# Side-chain replacements in a minibinder against a DUF4537 protein

The target was a DUF4537 domain-containing protein from an Acidobacteriota bacterium.

Target sequence: MPAKAEFKPKAGDRVLAEWGSETFEEATIKSVEGGKAQVVFGDNSENSVKLPEEVMPIPSTAIKVAPGDYVLGQYPFQKAMWIGGRVNSANGATVNIKFSNTDADSDVPADKVVKAPDYMIPAIKKDLNQ

Starting binder, 84 residues: MSVIVKIVSLIKKSGASDEEIDEIMNEIRKIMRKMDSPDPDIDEILEEVEKVLEKHGISEEIIIEVLELVLAYLKEKEAERKKQ

In silico complex, binder last:
């Protein structure tokens, strides 16, 4: 049974944060002020992201996904980056995600997938529709 | 499609291994983050990306395509900064 989680990011939290280009990256929150968070990525670069939509908790367990869902999945070639894609199939351990119109689809561990933020879905749809 | 996915796709055409792709992308995206610095210089960022690709033996044809993608991304970021 799905449960509604309340996410209240604060300094020190490890999160997924907007990197740009249909991509979130794993980061640490440095500070929160005025509806924005300052985040630090693994290479020590920083970004200012809008709350609540540009930050997400890093999942600890698999979420329920179905074919056709738009997601952010841990990208096999850059694992700190979780990138927008569309689910082709899912089983208990693995989600097969389309990230590209030209490259093979990728298997992503089921606990390394989150639903794409609403604002990002139109762009993912446009990019992958054909 | 994420600019990251597009760049990876191009680098795969060069025959780079998964490990080499990871190395190249780690270097490139760190350079691309310099667009978020107080006084970014797009030309310098592109030169740095070019040097990474040359270091890894990527062909000139693929380098040009990658630089076009990076430029487009940086221009989009530049436009966002001006609206603030």
């Amino acid at each position: 049974m799905p449960a509604k989680a309340e996410f209240k990011p604060k300094a020190g939290d490890r999160v997924l944060a907007e990197w740009g280009s249909e991509t979130f990256e794993e980061a640490t929150i440095k500070s929160v002020e005025g509806g924005k968070a300052q985040v630090v990525f693994g290479d020590n670069s920083e970004n200012s992201v809008k709350l609540p939509e540009e930050v997400m908790p890093i999942p600890s367990t698999a979420i329920k996904v179905a074919p056709g869902d738009y997601v952010l999945g841990q990208y096999p070639f850059q694992k700190a980056m979780w990138i927008g894609g569309r689910v082709n199939s899912a089983n208990g351990a693995t989600v097969n995600i389309k990230f590209s119109n030209t490259d093979a689809d990728s298997d992503v561990p089921a606990d390394k997938v989150v639903k794409a933020p609403d604002y990002m879905i139109p762009a993912i749809k446009k990019d992958l529709n054909q | 499609m994420s600019v990251i996915v597009k760049i990876v796709s191009l680098i795969k055409k060069s025959g780079a291994s998964d490990e080499e792709i990871d190395e190249i992308m780690n270097e490139i995206r760190k350079i691309m983050r310099k667009m978020d610095s107080p006084d970014p210089d797009i030309d310098e960022i592109l030169e740095e990306v070019e040097k990474v690709l040359e270091k890894h033996g990527i062909s000139e044809e693929i380098i040009i395509e990658v630089l076009e993608l990076v430029l487009a991304y940086l221009k989009e970021k530049e436009a966002e900064r001006k609206k603030q």

All structures and binding changes here came from a computer model judging predicted interfaces, and none was measured.

## M to Q at position 25

The first candidate replaced M25, which lay against the target's Q78 from the binder's second helix. With glutamine introduced, predicted binding fell far below that of the starting design, which remained the baseline. The model could not place this binder reliably, leaving no new contacts to inspect. A polar amide may have been a poor substitute for methionine's greasy surface.

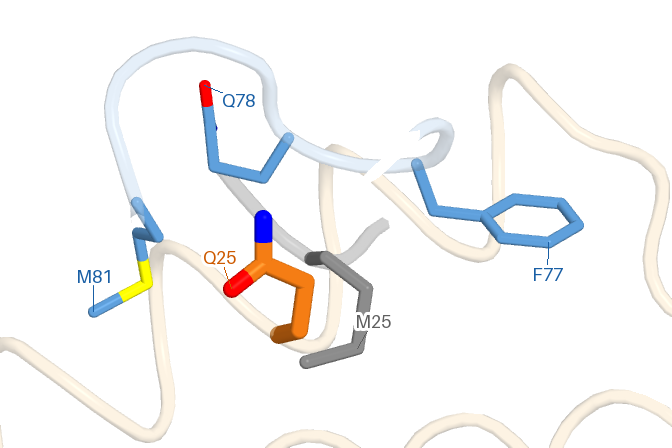
M to Q at position 25 beside target F77, Q78 and M81, with the old side chain in gray, the new one in orange and target residues in blue. Only one of the repeated predictions is pictured each time, with dashes for its possible hydrogen bonds; the text goes by what most predictions agree on, which may be fewer bonds.

## V to F at position 5

V5, in the first helix, nestled among the target's Y75, I83, F99 and S100. For the phenylalanine variant, modelled binding deteriorated sharply, and the replacement was dropped. No trustworthy arrangement of the complex emerged. The ring was probably too large for a site that fitted valine.

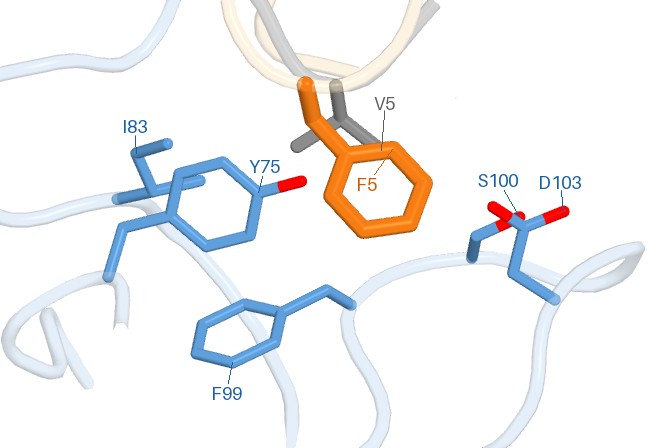
V to F at position 5, with target Y75, I83, F99, S100 and D103.

## M to I at position 32

M32, in the second helix, only grazed the target's W19. The isoleucine variant was predicted to enhance affinity and became the baseline. I32 rested properly against the tryptophan, suggesting that a compact, branched side chain met the ring more steadily than flexible methionine had.

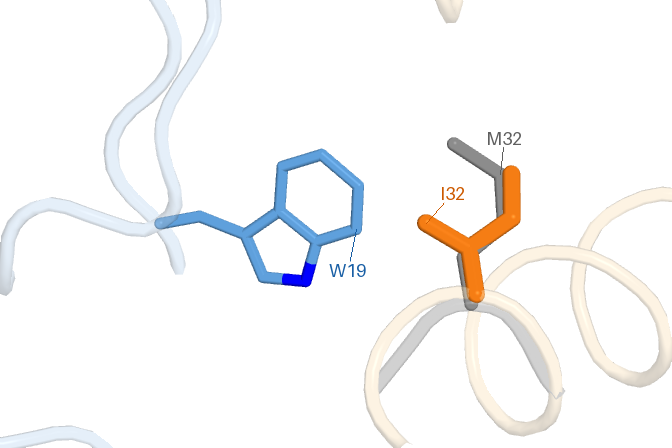
M to I at position 32, with target W19.

## I to L at position 4

I4 sat in the first helix against the target's W19, Y75, M81 and I83. Carrying leucine there, the binder underperformed the baseline in predicted binding, so isoleucine stayed.

L4 kept W19 and M81 and reached T23, but let go of Y75 and I83. The binder's V3 also stopped packing against target S21, and V5 lost target F99. As the two isomers are equally large, the position of the branch probably mattered.

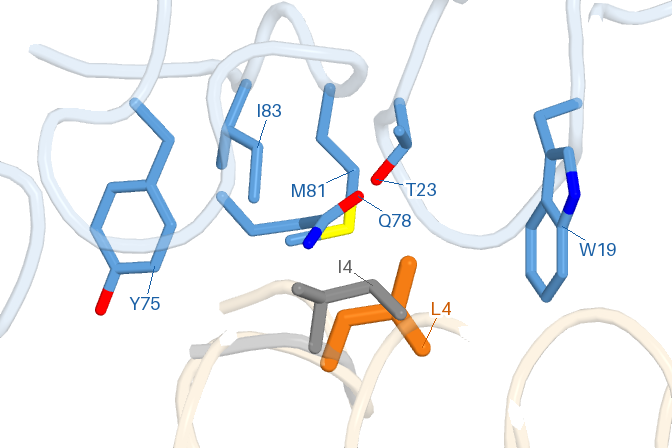
I to L at position 4, with target W19, T23, Y75, Q78, M81 and I83.

## D to F at position 36, S to R at 37 and Y to F at 73

In the binder, D36 brushed the target's E46 and N47, loop residue S37 had no lasting contact, and Y73 leaned on target S21 from the fourth helix. Under these three replacements, computed binding was far worse, and none was kept.

F36 lay against N47, R37 found no steady partner, and F73 touched W19 and S21. The binder's R33 gained a salt bridge to target E25 but lost its hydrogen bond to the W19 backbone. This candidate could not show which replacement was responsible.

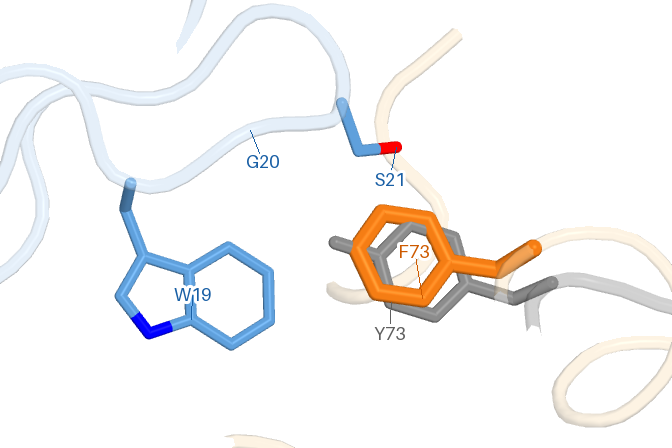
Y to F at position 73, with target W19, G20 and S21.

## Y to F at position 73 alone

Here the only change was removing the hydroxyl from Y73, the binder residue beside target S21. The predicted interaction lost strength against the baseline, and tyrosine was retained.

F73 moved its contact to W19, while the binder's I32 lost that tryptophan and R33 lost its bond to the W19 backbone. The ring may have disturbed its neighbors there. The loss was smaller than in the triple replacement, so this change probably explained only part of that one.

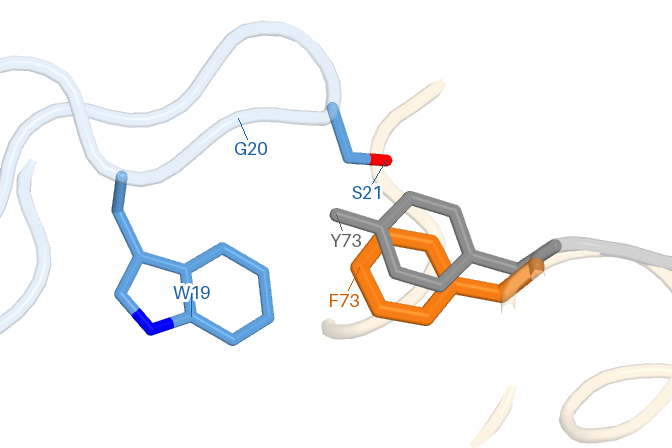
Y to F at position 73 alone, with target W19, G20 and S21.

## I to V at position 21

The binder's I21 pressed on the target's F77 from the second helix. When valine was introduced, binding was predicted to stay about the same, and the baseline stood. The shorter side chain hardly reached F77, and the binder's K12 lost its salt bridge to target D103. Other binder residues around F77 may have made the trim tolerable.

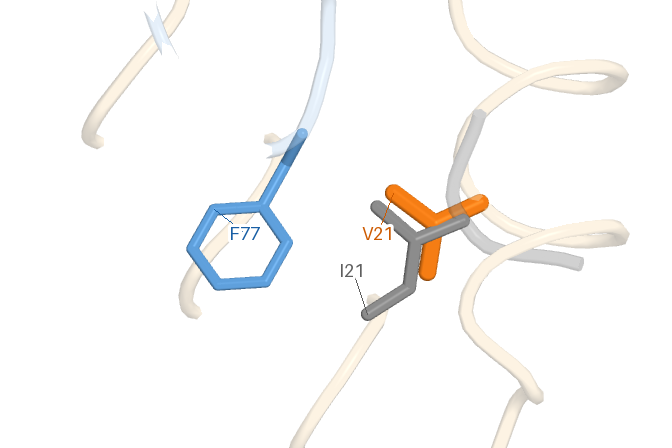
I to V at position 21, with target F77.

## S to L at position 9

S9, in the first helix, hydrogen-bonded to the target's D103. For the leucine variant, modelled binding persisted roughly unchanged, and serine was kept.

L9 simply lay against D103. The binder's I4 traded target Y75 for T23, M1 lost target S100, and S2 lost its bond to T23. The serine's hydrogen bond appeared dispensable, perhaps because water competed for it.

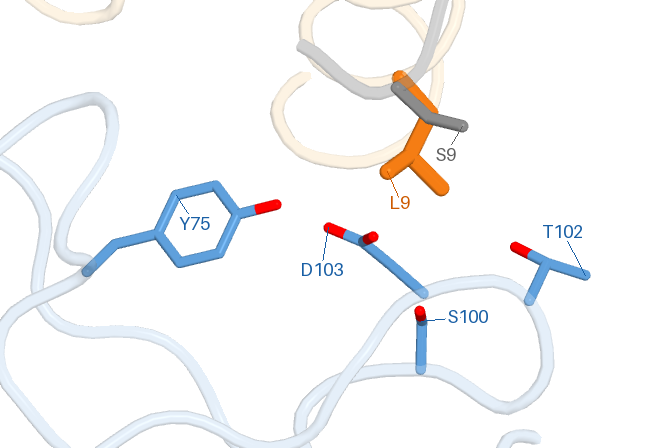
S to L at position 9, with target Y75, S100, T102 and D103.

## M to S at position 1

M1, at the binder's tip, touched the target's S100 and made a backbone hydrogen bond to D127. The serine variant was rated as affinity-enhancing in the prediction and joined I32 in the baseline.

S1 gave up the S100 contact, kept the D127 bond and added a hydrogen bond to the backbone of target F99. A small polar side chain probably anchored the chain end better than a long, mobile one.

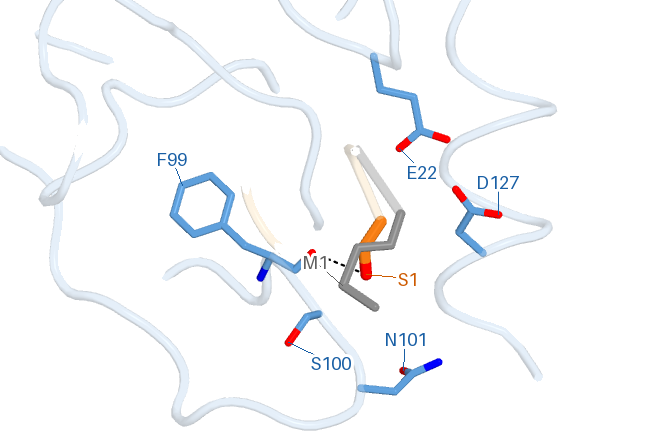
M to S at position 1, with target E22, F99, S100, N101 and D127.

## V to I at position 3

V3, early in the first helix, rested on the target's S21 and bonded to it through the backbone. Carrying isoleucine, the binder roughly matched the baseline in predicted binding, and the replacement was not adopted.

I3 made the same contacts, so its extra carbon apparently added little. Elsewhere, the binder's S2 and R33 picked up target I83 and N47 respectively, while R29 stopped packing against target Q78.

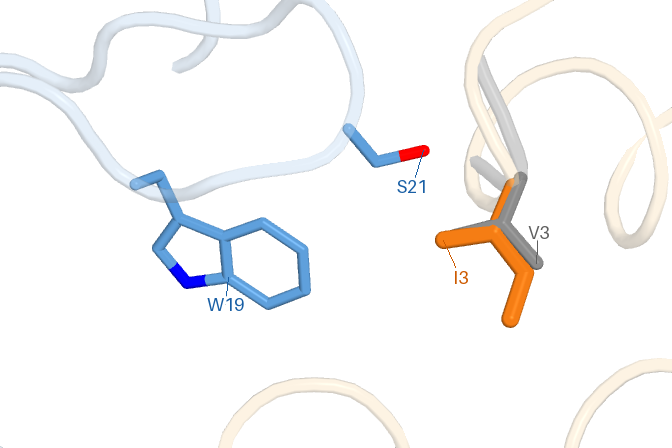
V to I at position 3, with target W19 and S21.

## S to R at position 9, I to A at 21 and R to I at 33

The binder's S9 bonded to target D103, and I21 touched target F77. R33, in the second helix, lay across the target's W19, F41 and S45 and hydrogen-bonded to N47 and the W19 backbone. Under the combined replacements, predicted binding was much worse, and all were discarded.

The model found no dependable placement for the binder. Losing arginine's reach and hydrogen bonds was a plausible cause, but neither of the other replacements could be excluded.

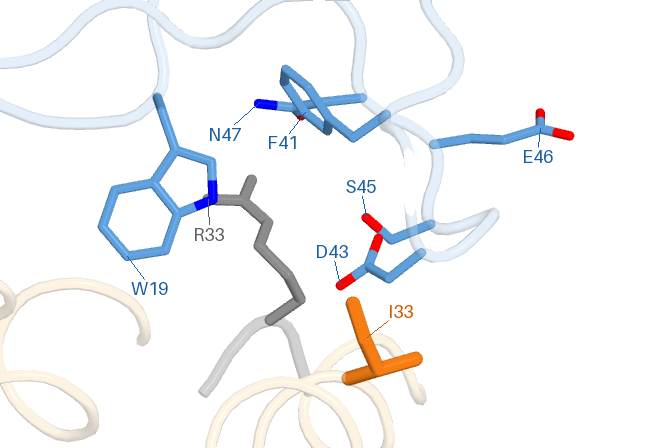
R to I at position 33, with target W19, F41, D43, S45, E46 and N47.

## Y to F at position 73, with S1 in place

Y73, still against target S21, was replaced in the baseline that now carried S1. The modelled interaction lost strength, so tyrosine stayed.

F73 touched both W19 and S21, and the binder's V3 and S2 gained target W19 and I83 respectively. However, I32 again lost W19, and R29 no longer packed against target Q78. Both single replacements thus suggested that phenylalanine here unsettled the packing around the tryptophan.

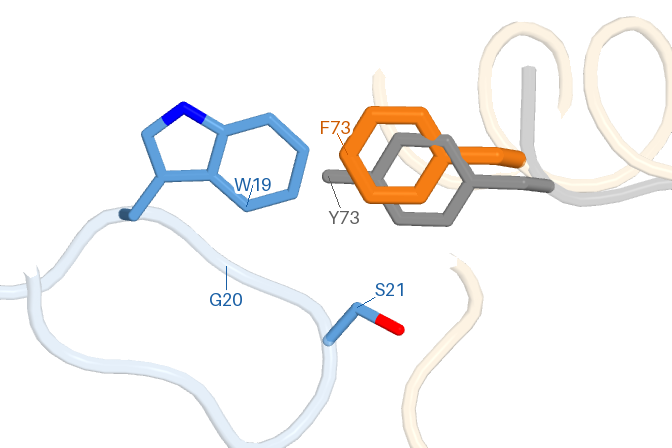
Y to F at position 73 in the S1 baseline, with target W19, G20 and S21.

## D to A at position 18

D18 touched the target's F77 from the start of the binder's second helix. With alanine introduced, binding was expected to remain about level, and the baseline was unchanged. A18 still met the ring, suggesting that this contact did not need the carboxylate.

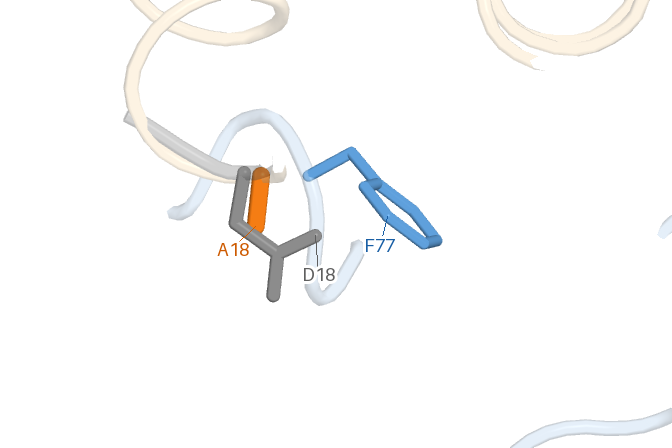
D to A at position 18, with target F77.

## D to E at position 22

D22, in the second helix, hydrogen-bonded to the target's Q78 through both backbone and side chain. For the glutamate variant, computed binding held about steady, and aspartate was kept. E22 retained only the backbone bond, so the side-chain bond probably contributed little.

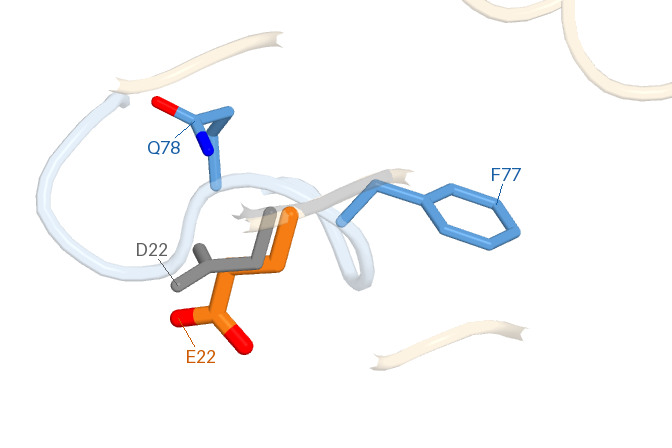
D to E at position 22, with target F77 and Q78.

## R to V at position 29, D to F at 36 and K to R at 77

The binder's R29 stretched over target W19, Q78 and M81, with a salt bridge to E25 and a hydrogen bond to Q78. D36 skimmed target N47, and K77, in the fourth helix, had no stable contact. This variant was predicted to raise affinity, and all three replacements entered the baseline.

V29 sat against Q78 and M81, F36 covered W19, F41 and N47, and R77 grazed W19 and G20. The binder's R33 took over the salt bridge to target E25, V3 gained W19, and S2 gained I83. Meanwhile, D22 lost its bonds to Q78 and K30 lost target D43.

Fuller hydrophobic cover of W19 and F41 may have helped, though no single replacement could be credited. F36 had reached only N47 in its earlier combination, so its fit seemed to depend on its neighbors.

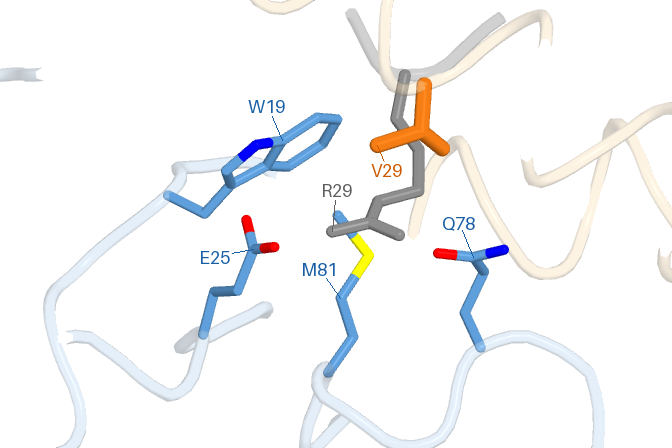
R to V at position 29, with target W19, E25, Q78 and M81.

## V to L at position 5

V5 still sat among the target's Y75, I83, F99 and S100. Carrying leucine, the binder fell short of the baseline in predicted binding, and valine remained.

L5 lost S100, and the binder's S1 lost its bond to the F99 backbone. Together with the larger drop for phenylalanine, this suggested a tight site where extra bulk displaced the binder's tip.

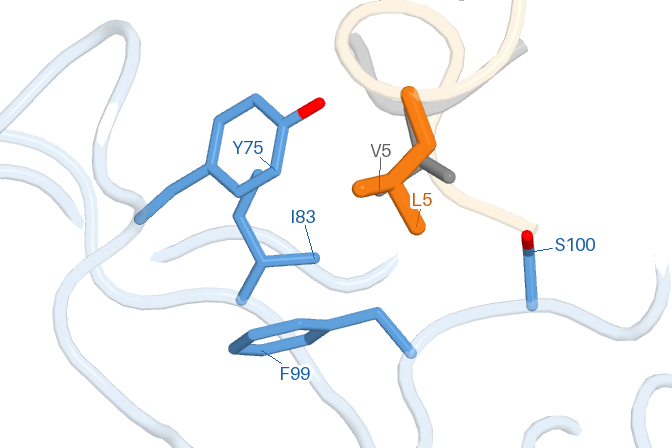
V to L at position 5, with target Y75, I83, F99 and S100.

## V to S at position 3, D to E at 18 and F to Y at 36

The binder's V3 touched target W19 and S21, D18 touched F77, and F36 lay over W19, F41 and N47. Under these replacements, modelled binding was worse, and the baseline stood.

S3 added a hydrogen bond to S21 but left W19, the binder's E18 kept F77, and Y36 held only N47. R33 gained a bond to target S45, and R77 a salt bridge to the target's own E18. However, I4, V5 and M25 lost target M81, F99 and Q78 respectively. The new polar links apparently failed to repay the lost packing, though the replacements could not be separated.

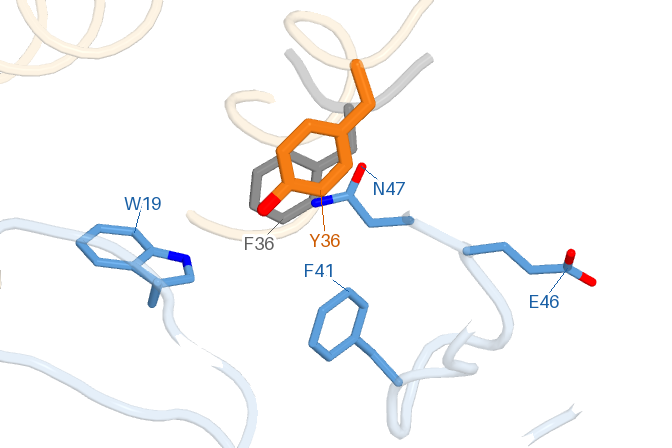
F to Y at position 36, with target W19, F41, E46 and N47.

## I to Y at position 4, D to W at 18 and R to S at 77

The binder's I4 fitted among target W19, Y75, M81 and I83, D18 met F77, and R77 lightly touched W19 and G20. The predicted interaction of this variant lost a great deal of strength, and it was set aside.

Y4 left W19 for Q78, to which it hydrogen-bonded, W18 stayed on F77, and S77 made no steady contact. The binder's S1 gained target S100 and R33 bonded to S45, but S1 and V5 both lost F99, and V8 lost F77. The larger rings may have shifted the first helix, although no replacement was isolated.

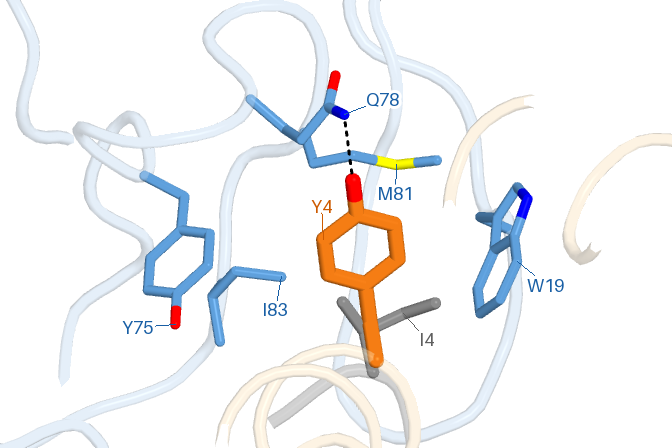
I to Y at position 4, with target W19, Y75, Q78, M81 and I83.

## The best design

The best design carried M to S at position 1, R to V at 29, M to I at 32, D to F at 36 and K to R at 77. Its interface was modelled with confidence, and its predicted binding was far better than that of the starting design.

Final binder: SSVIVKIVSLIKKSGASDEEIDEIMNEIVKIIRKMFSPDPDIDEILEEVEKVLEKHGISEEIIIEVLELVLAYLKEREAERKKQ

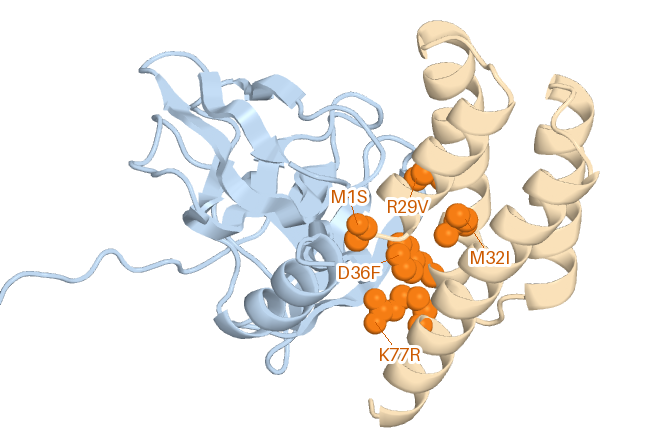
The whole final complex, with the target in pale blue, the binder in pale orange and side chains that differ from the start as orange spheres.

## What this target wants from a binder

The predictions favored a closely fitted start to the binder: serine at position 1 bonding to the target's F99 backbone, isoleucine at 4 among W19, Y75, M81 and I83, and valine at 5 against Y75, I83, F99 and S100. They disfavored reshaping position 4 or enlarging position 5.

Along the second helix, they favored methionine over glutamine at 25, beside target Q78, and isoleucine at 32 against target W19. Valine at 29 and phenylalanine at 36 extended that hydrophobic face, though they were supported only as a set with arginine at 77. R33, which ended up bridging to the target's acidic E25 and D43, looked worth keeping but was never tested alone. Position 73 was best left as tyrosine, which in the final model hydrogen-bonded to the W19 backbone.

Binder positions 3, 9, 18, 21 and 22 each tolerated a single replacement with little predicted change. Overall, the models favored snug nonpolar packing around the target's W19 and the Y75, I83 and F99 patch, and argued against trading it for bulk or extra polar contacts.